# Notebook: a nanobody against a Kosmotoga SprT-like domain-containing protein

The target is the SprT-like domain-containing protein from Kosmotoga; the sequence used may be one domain of it.

Target sequence: MKIRVRELSLKSFGRFLDIPVILNKRLKRSLGRLVYRKRGGNFEPLRIELSPVILDNEELFNKTVLHELSHWFLMIEGKNFRHNSSDFKRLSKEFDFPVR

Starting nanobody (VHH), numbered sequentially along the chain: EVQLVESGGGLVQPGGSLRLSCTASGMPFGGRIMGWYRQAPGNQRELAATIFLAIITNYADSVKGRFTISRDKNTVYLQMNSLKPEDTAVYYCHLEIWIGIGLTENYWGQGTQVTVSS

Computed backbone of the complex, before any changes:
């Protein structure tokens, strides 16, 4: 699982994912999330959490992971990483994952 | 097979504008950088502008503020404003595709002449 996520990060964004990736079977409202903190106007990514239900469906896995990696990439680039930002929508179009 | 189709070059007076476009097709899945390099007579080919994921742009210092790169899906555009005689060059569309870990492929267009008459 973690190896597949880091390979997608390198292939899609050219960046090594330097935060933990963990499974969280308690995720109920989403299939994945990026956990971060805000400090002094800056955003720091902490980890990516993924539902185990995505592990057996390659298409669902890729779309979920690319969605979370897109939040991470925009955050580390200092850009608006929210779903309504034009940059996030461009990544959704680029990698063919749902905005929400 | 990857194909690059360029358009938009030509002759323009100093202070004028041109818009270059380049459409890429046949690309595999993956991250990609598209951009424009230019080569004036007697010089080496140099970066003018690049765009990564339609989001991250990079410009040569000599064109900052005058050139704008943008991308819509597989087509990259270079809007060139306030053109100067020193912008005269052949402009090449460039595509870098990541095909594996540590593996890239690079593709070049045939080039389009931009001439700014002095």
């Amino acid at each position: 699982m973690k190896i597949r996520v880091r390979e997608l990060s390198l292939k899609s964004f050219g960046r090594f994912l330097d935060i933990p990736v963990i499974l969280n079977k308690r995720l109920k409202r989403s299939l994945g999330r990026l956990v971060y903190r805000k400090r002094g106007g800056n955003f720091e990514p902490l980890r990516i959490e993924l539902s185990p239900v995505i592990l057996d469906n390659e298409e669902l896995f890729n779309k979920t992971v690319l969605h979370e990696l897109s939040h991470w990439f925009l955050m580390i680039e200092g850009k608006n990483f929210r779903h309504n930002s034009s940059d996030f929508k461009r990544l959704s179009k680029e990698f063919d994952f749902p905005v929400r | 097979e990857v194909q690059l189709v360029e358009s938009g070059g030509g002759l323009v007076q100093p202070g004028g504008s041109l818009r270059l476009s380049c459409t890429a097709s046949g690309m595999p899945f993956g991250g990609r950088i598209m951009g424009w390099y230019r080569q004036a007579p007697g010089n080496q080919r140099e970066l003018a502008a690049t765009i990564f994921l339609a989001i991250i742009t990079n410009y040569a210092d000599s064109v900052k503020g005058r050139f704008t790169i943008s991308r819509d899906k597989n087509t990259v555009y270079l809007q060139m404003n306030s053109l100067k005689p020193e912008d005269t060059a052949v402009y090449y569309c460039h595509l870098e595709i990541w095909i594996g870990i540590g593996l890239t492929e690079n593709y070049w267009g045939q080039g389009t002449q931009v001439t700014v008459s002095s």

Every structure and every binding effect described here is a computer prediction; nothing has been measured in a laboratory.

## CDR2 and CDR3 on the helical face

The first candidate carries L53->S. In the starting design, binder L53 in CDR2 packs against target residues F13, F73, L91, E94 and F95. Computed binding goes down sharply, and the starting design remains the best design so far. The model no longer places S53 with any confidence, so its contacts cannot be read. A likely reason is that serine is small and polar, a poor substitute for leucine among so many greasy target side chains.

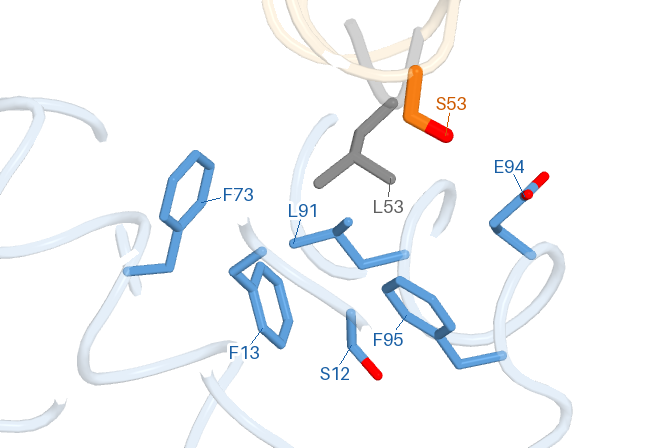
L53->S in CDR2, with the old side chain gray, the new one orange and target residues S12, F13, F73, L91, E94 and F95 blue. Here and below, any dashes link polar atoms that lie close in one sampled model; only those that persist from model to model count as bonds in the text.

The next candidate moves to CDR3 with I101->R. The isoleucine has no steady contact with the target in the starting design. Computed binding stays essentially level, and the best design so far does not change. R101 finds no steady partner either, which fits the flat result: the mutation swaps one idle side chain for another.

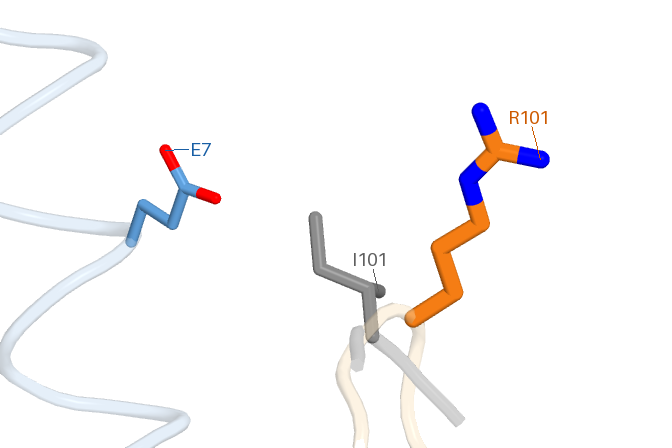
I101->R in CDR3, shown near target residue E7.

Two neighbours in CDR2 change together in the following candidate: F52->I and L53->I. F52 packs on target F13 and F73, and L53 covers the wider patch of F13, F73, L91, E94 and F95. The pair is expected to reduce affinity, so the starting design is kept. Neither isoleucine is confidently placed. Both replacements are still greasy, so loss of hydrophobic character is not the explanation; the difference in side-chain shape may be. The candidate cannot say which position matters more.

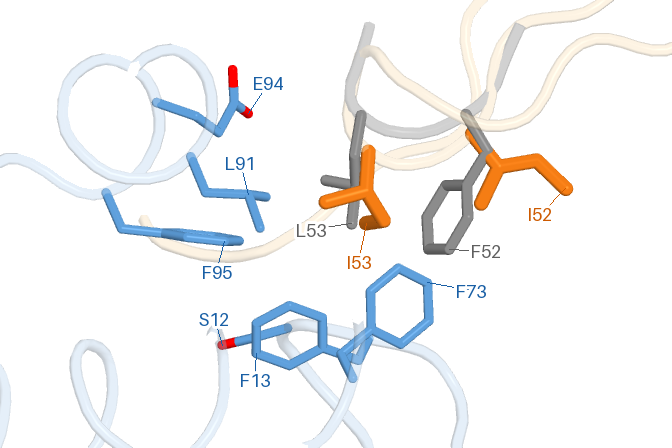
L53->I and F52->I in CDR2, with target residues S12, F13, F73, L91, E94 and F95.

I56->T is now combined with I101->R. Binder I56, at the far side of CDR2, packs on target F73 and E77, while I101 is the CDR3 residue without a steady contact. Predicted affinity is about the same, and the starting design still stands. T56 keeps only a marginal touch on K79, and R101 again contacts nothing steadily. Since I101->R alone also leaves the prediction level, the shorter, more polar threonine seems to be tolerated at 56, perhaps because I56 contributes little here.

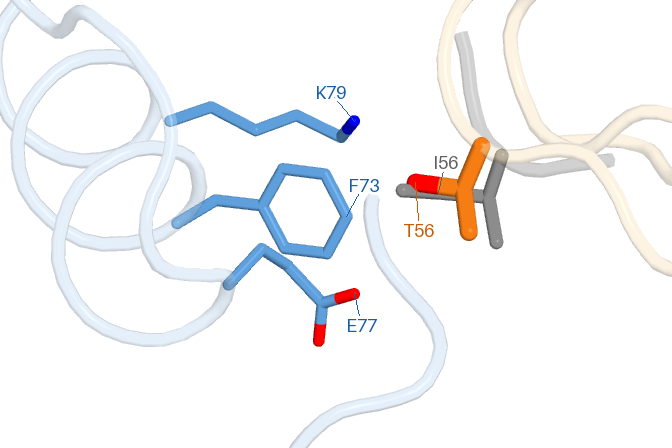
I56->T in CDR2, with target residues F73, E77 and K79.

The same CDR2 position receives a valine in the next candidate, I56->V, alongside E96->Q in CDR3. I56 packs on F73 and E77; E96 has no steady target contact. Computed binding shows no real change, and neither mutation is carried forward. V56 holds on to F73 but not E77, and Q96 stays without a partner. Elsewhere in CDR3, I101 gains a contact with L10 while W98 loses the one with S12. Valine is slightly smaller but still hydrophobic, which probably explains why F73 remains covered.

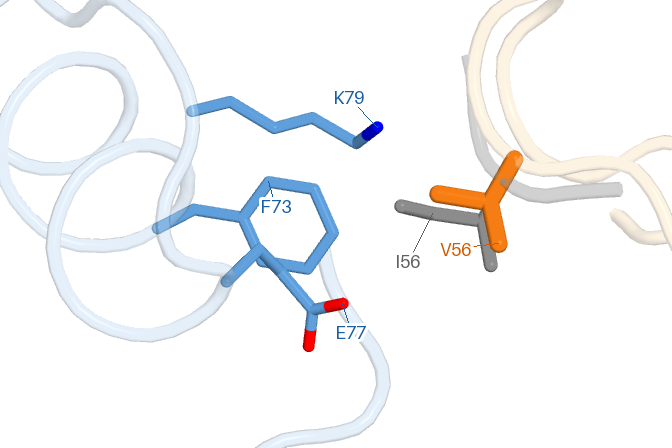
I56->V in CDR2, with target residues F73, E77 and K79.

## CDR1 and the middle of CDR2

Attention shifts to CDR1, where F29->L and R32->F are made together. Binder F29 packs on target L66 and F95, and R32 forms a salt bridge with E94. The double mutation is expected to reduce affinity, and the starting design remains the reference. Neither new side chain has a trustworthy position. Phenylalanine has no charge with which to answer E94, a plausible source of the loss, but F29->L comes along with it and its share is unknown.

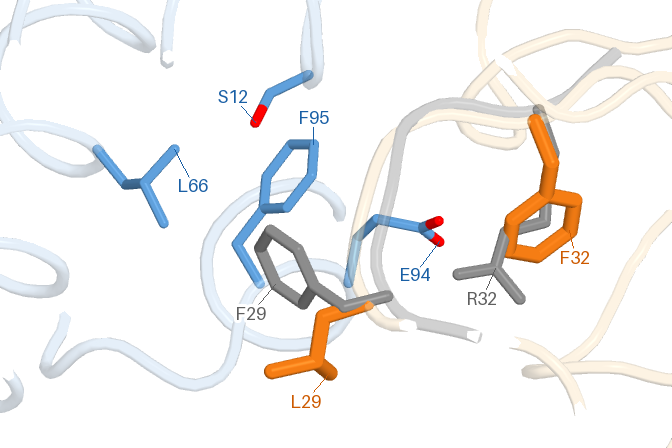
F29->L and R32->F in CDR1, with target residues S12, L66, E94 and F95.

Back in CDR2, a single mutation, L53->Y, replaces the leucine that sits against F13, F73, L91, E94 and F95. Computed binding drops steeply, and L53 stays. The model offers no reliable placement for Y53. Tyrosine is larger than leucine and carries a hydroxyl group, so it may simply not fit the space that leucine occupies.

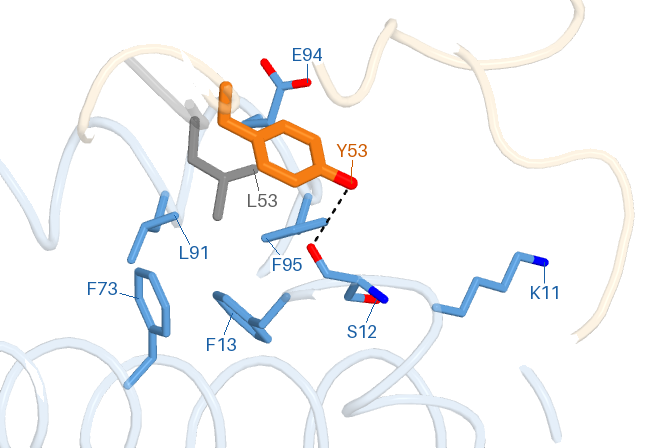
L53->Y in CDR2, with target residues K11, S12, F13, F73, L91, E94 and F95.

## The aromatic residue of CDR3 and its surroundings

W98->F alters the large aromatic residue of CDR3. In the starting design, W98 packs on target S12, F13 and G14. Computed binding goes up by a large margin, and F98 is carried forward in the new best design so far. F98 keeps F13 and G14, gives up S12 and takes up K11; F29 in CDR1 also gains a contact with K11. The smaller ring may settle more easily beside this loop while remaining aromatic, though such modest changes in contacts do not fully account for so large a gain.

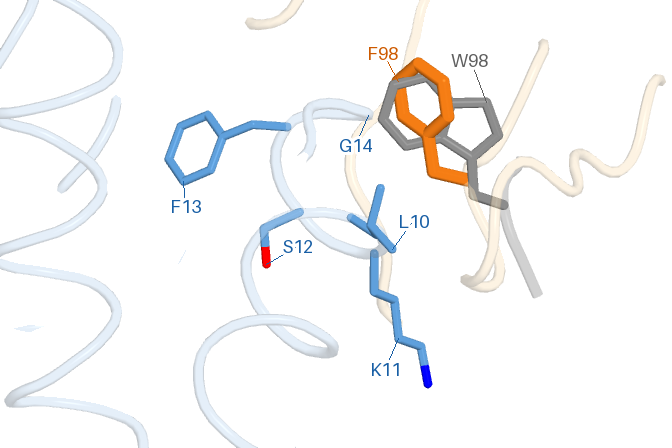
W98->F in CDR3, with target residues L10, K11, S12, F13 and G14.

With F98 in place, the next candidate tests L53->P. L53 still packs on F13, F73, L91, E94 and F95. The mutation is expected to reduce affinity, so L53 is retained. Here the model proposes a different pose, in which P53 lies against S12, F13 and G14 instead. Proline's rigid ring changes both the side chain and the backbone's freedom, which could contribute to the shift.

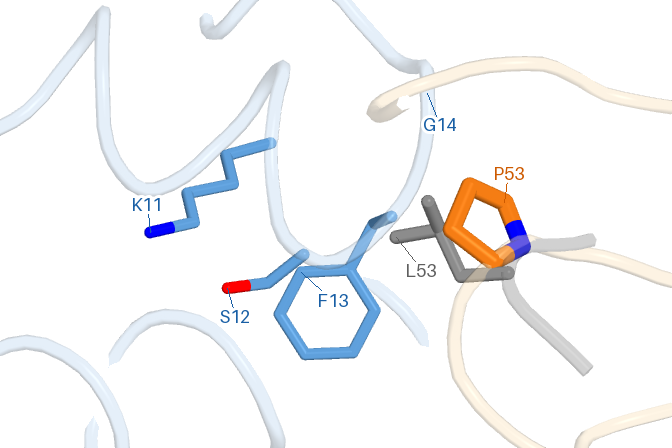
L53->P in CDR2, with the old binder laid onto the new pose and target residues K11, S12, F13 and G14 drawn.

F52->V and I99->L arrive together in the next candidate. F52 packs on target F13 and F73; I99, in CDR3, only grazes K11. Computed binding goes down, and both original residues are kept. V52 has no steady target contact, while L99 grazes K11 much as the isoleucine did. Valine is much smaller than phenylalanine and may fall short of the two target rings, but this candidate alone does not separate the two mutations.

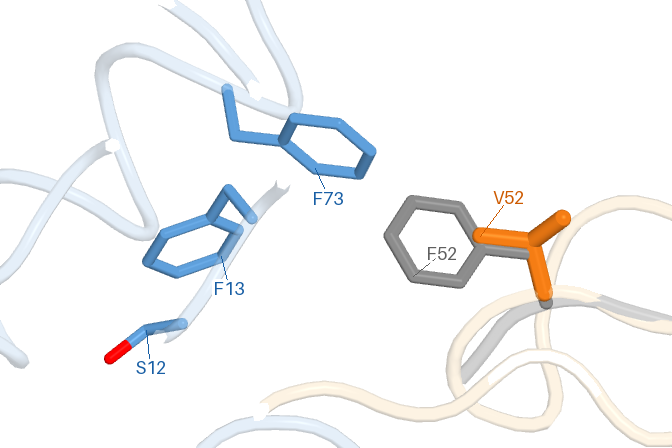
F52->V in CDR2, with target residues S12, F13 and F73.

I99->L is then made by itself on the same best design so far. The isoleucine's only link to the target is its slight touch on K11. Predicted affinity holds steady, and I99 remains. L99 loses even that touch, apparently at no cost. The comparison points to F52->V as the likely source of the drop in the preceding candidate.

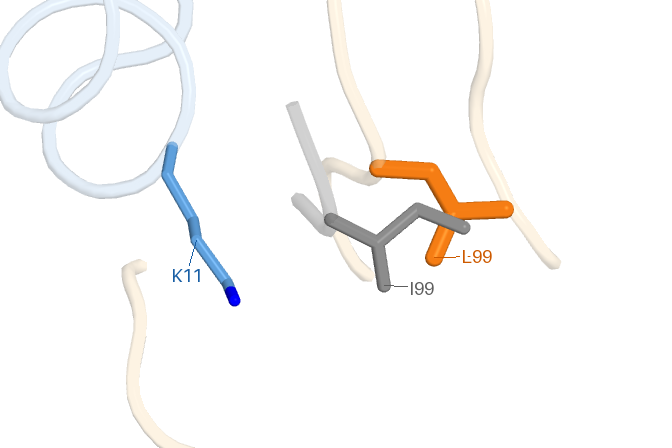
I99->L in CDR3, with target residue K11.

Position 53 now takes an acidic residue, L53->D, in place of the leucine that contacts F13, F73, L91, E94 and F95. Computed binding falls heavily, and the best design so far is unchanged. D53 cannot be placed with confidence. A negative charge suits neither the hydrophobic residues here nor the like charge of E94, a probable reason for the loss.

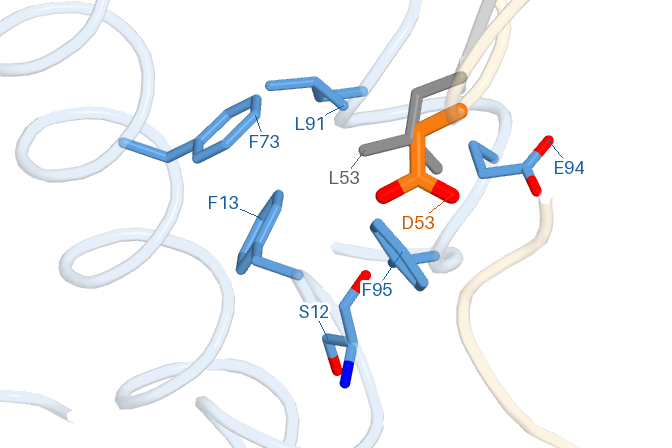
L53->D in CDR2, with target residues S12, F13, F73, L91, E94 and F95.

F52->L is joined by I101->G in the following candidate. F52 packs on F13 and F73, and I101 now lightly touches target L10. Computed binding goes up clearly, so L52 and G101 join F98 in the new best design so far. L52 keeps F73 but releases F13. The backbone of G101 makes a hydrogen bond to E7, I56 adds a contact with K79, and F29 lets go of K11. Leucine is still large enough to cover F73, and the new hydrogen bond may help too; the two contributions cannot be told apart.

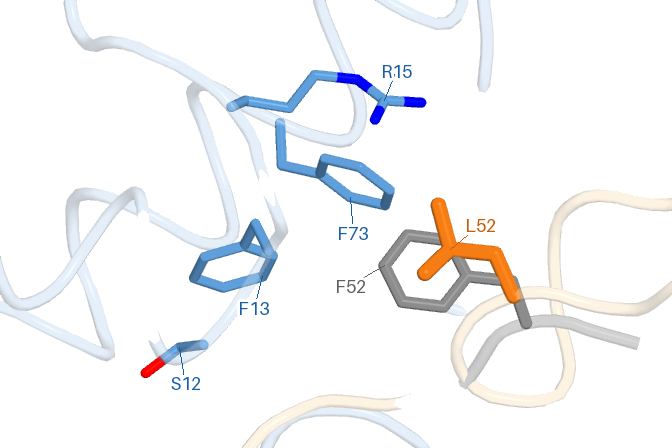
F52->L in CDR2, with target residues S12, F13, R15 and F73.

## The CDR1 backbone and the outer side of CDR2

In CDR1, G31->H puts a side chain where there was none. G31 meets the target through a hydrogen bond between its own backbone and that of K11. Computed binding drops dramatically, and G31 stays. H31 packs on S12 and F95, but the backbone hydrogen bond to K11 is no longer seen. The bulk of histidine probably disturbs this close approach, and the new contacts do not make up for it in the prediction.

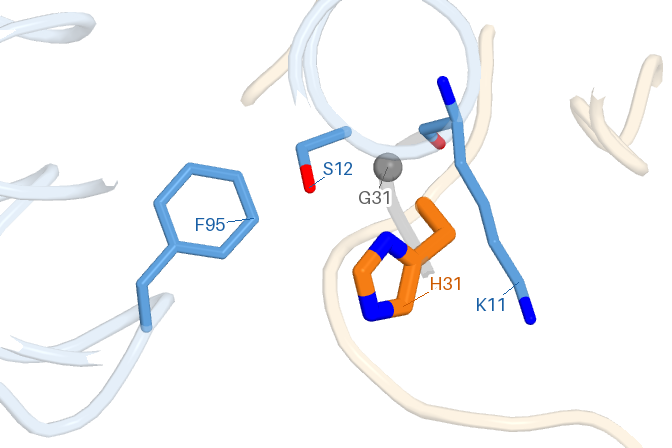
G31->H in CDR1, with target residues K11, S12 and F95.

I55->K in CDR2 and F98->L in CDR3 form the next pair. I55 packs on target L74, K79, D87 and L91, while F98 rests on K11, F13 and G14. The combination is expected to reduce affinity severely, and neither mutation is kept. No dependable placement emerges for either residue. Lysine brings a charge to a partly greasy site that already contains K79, and leucine removes the aromatic ring at 98; either could be harmful, and the pair does not reveal which dominates.

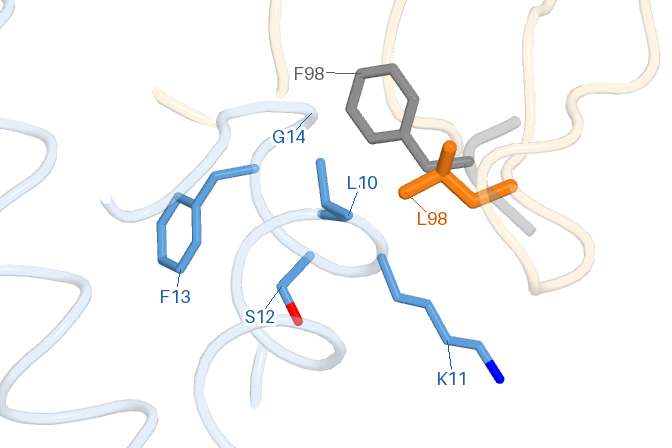
F98->L in CDR3, laid onto the earlier design's pose, with target residues L10, K11, S12, F13 and G14.

I55->R is next, as a single mutation. The isoleucine it replaces touches L74, K79, D87 and L91. Computed binding plunges, and I55 is retained. R55 has no confident position. D87 might seem a natural partner for arginine, yet that possible attraction does not rescue the prediction; burying a charge near L74 and L91, with K79 close by, is a likely cost.

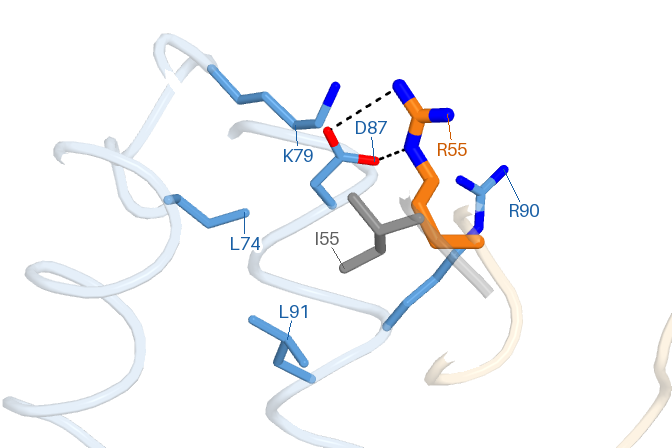
I55->R in CDR2, with target residues L74, K79, D87, R90 and L91.

L53->G strips the side chain from the residue that packs on F13, F73, L91, E94 and F95. Predicted affinity falls by a wide margin, and the leucine stays. G53 merely brushes L91 and E94. The loss spreads: R32 no longer forms its salt bridge with E94, and I55 gives up L74 and K79. Without leucine's bulk, the surrounding contacts appear to loosen as well.

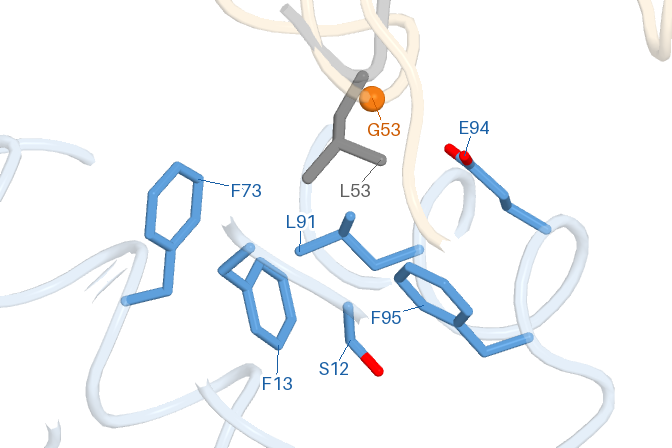
L53->G in CDR2, with target residues S12, F13, F73, L91, E94 and F95.

The last candidate pairs I56->Y with F98->Y. I56 packs on F73, E77 and K79, and F98 on K11, F13 and G14. Computed binding goes down very strongly, and both mutations are dropped. Neither tyrosine is placed reliably. Tyrosine at 98 differs from phenylalanine only by a polar hydroxyl, while at 56 it is much bulkier than isoleucine; the contacts do not show which change is responsible.

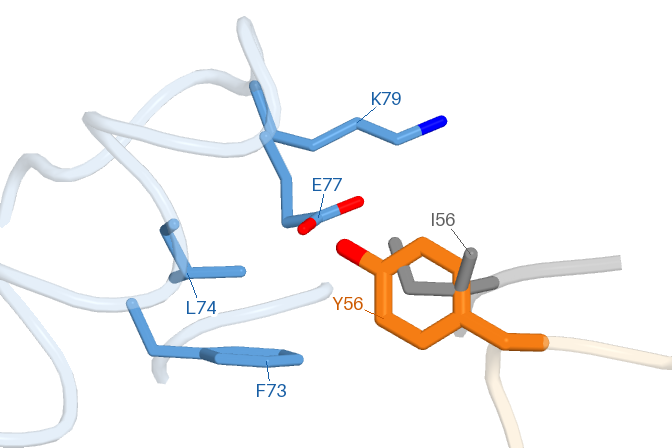
I56->Y in CDR2, with target residues F73, L74, E77 and K79.

The overall best design therefore carries W98->F, F52->L and I101->G, and its predicted binding is far stronger than that of the starting design.

Final nanobody: EVQLVESGGGLVQPGGSLRLSCTASGMPFGGRIMGWYRQAPGNQRELAATILLAIITNYADSVKGRFTISRDKNTVYLQMNSLKPEDTAVYYCHLEIFIGGGLTENYWGQGTQVTVSS

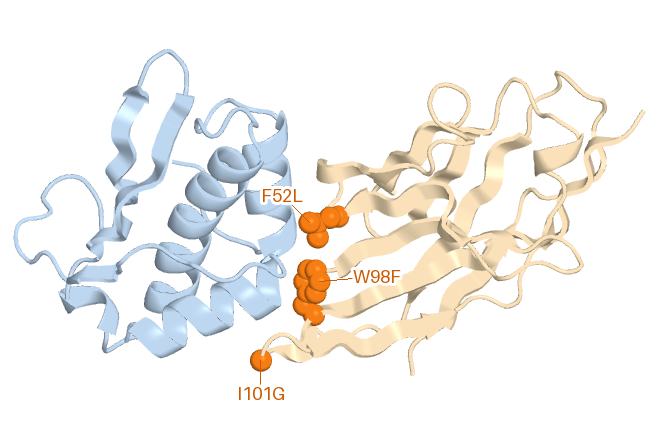
The whole final complex, with the target pale blue, the binder pale orange and the side chains that differ from the start shown as orange spheres.

## What this target wants from a binder

The predictions favor a hydrophobic CDR2 centred on L53, which reaches F13, F73, L91, E94 and F95. Serine, tyrosine, proline, aspartate and glycine all lower computed binding there, and isoleucine does so when paired with F52->I. Beside it, position 52 favors a side chain that reaches F73: leucine appears in the best design, though alongside I101->G, while valine loses the contact. Position 55 favors an uncharged, greasy residue against L74 and L91; arginine alone is heavily penalized. Position 56 is more forgiving, with threonine and valine tolerated, but tyrosine is doubtful.

In CDR3, phenylalanine at 98 is favored over tryptophan beside K11, F13 and G14; leucine and tyrosine look unpromising, though each was tested only with a second mutation. Glycine at 101 may help through its backbone bond to E7. In CDR1, the predictions favor keeping G31 small for its backbone bond to K11, and keeping R32 to pair with E94, the latter with less certainty because it changed together with F29. What to avoid, above all, is polarity, charge or missing bulk at 53, and positive charge at 55.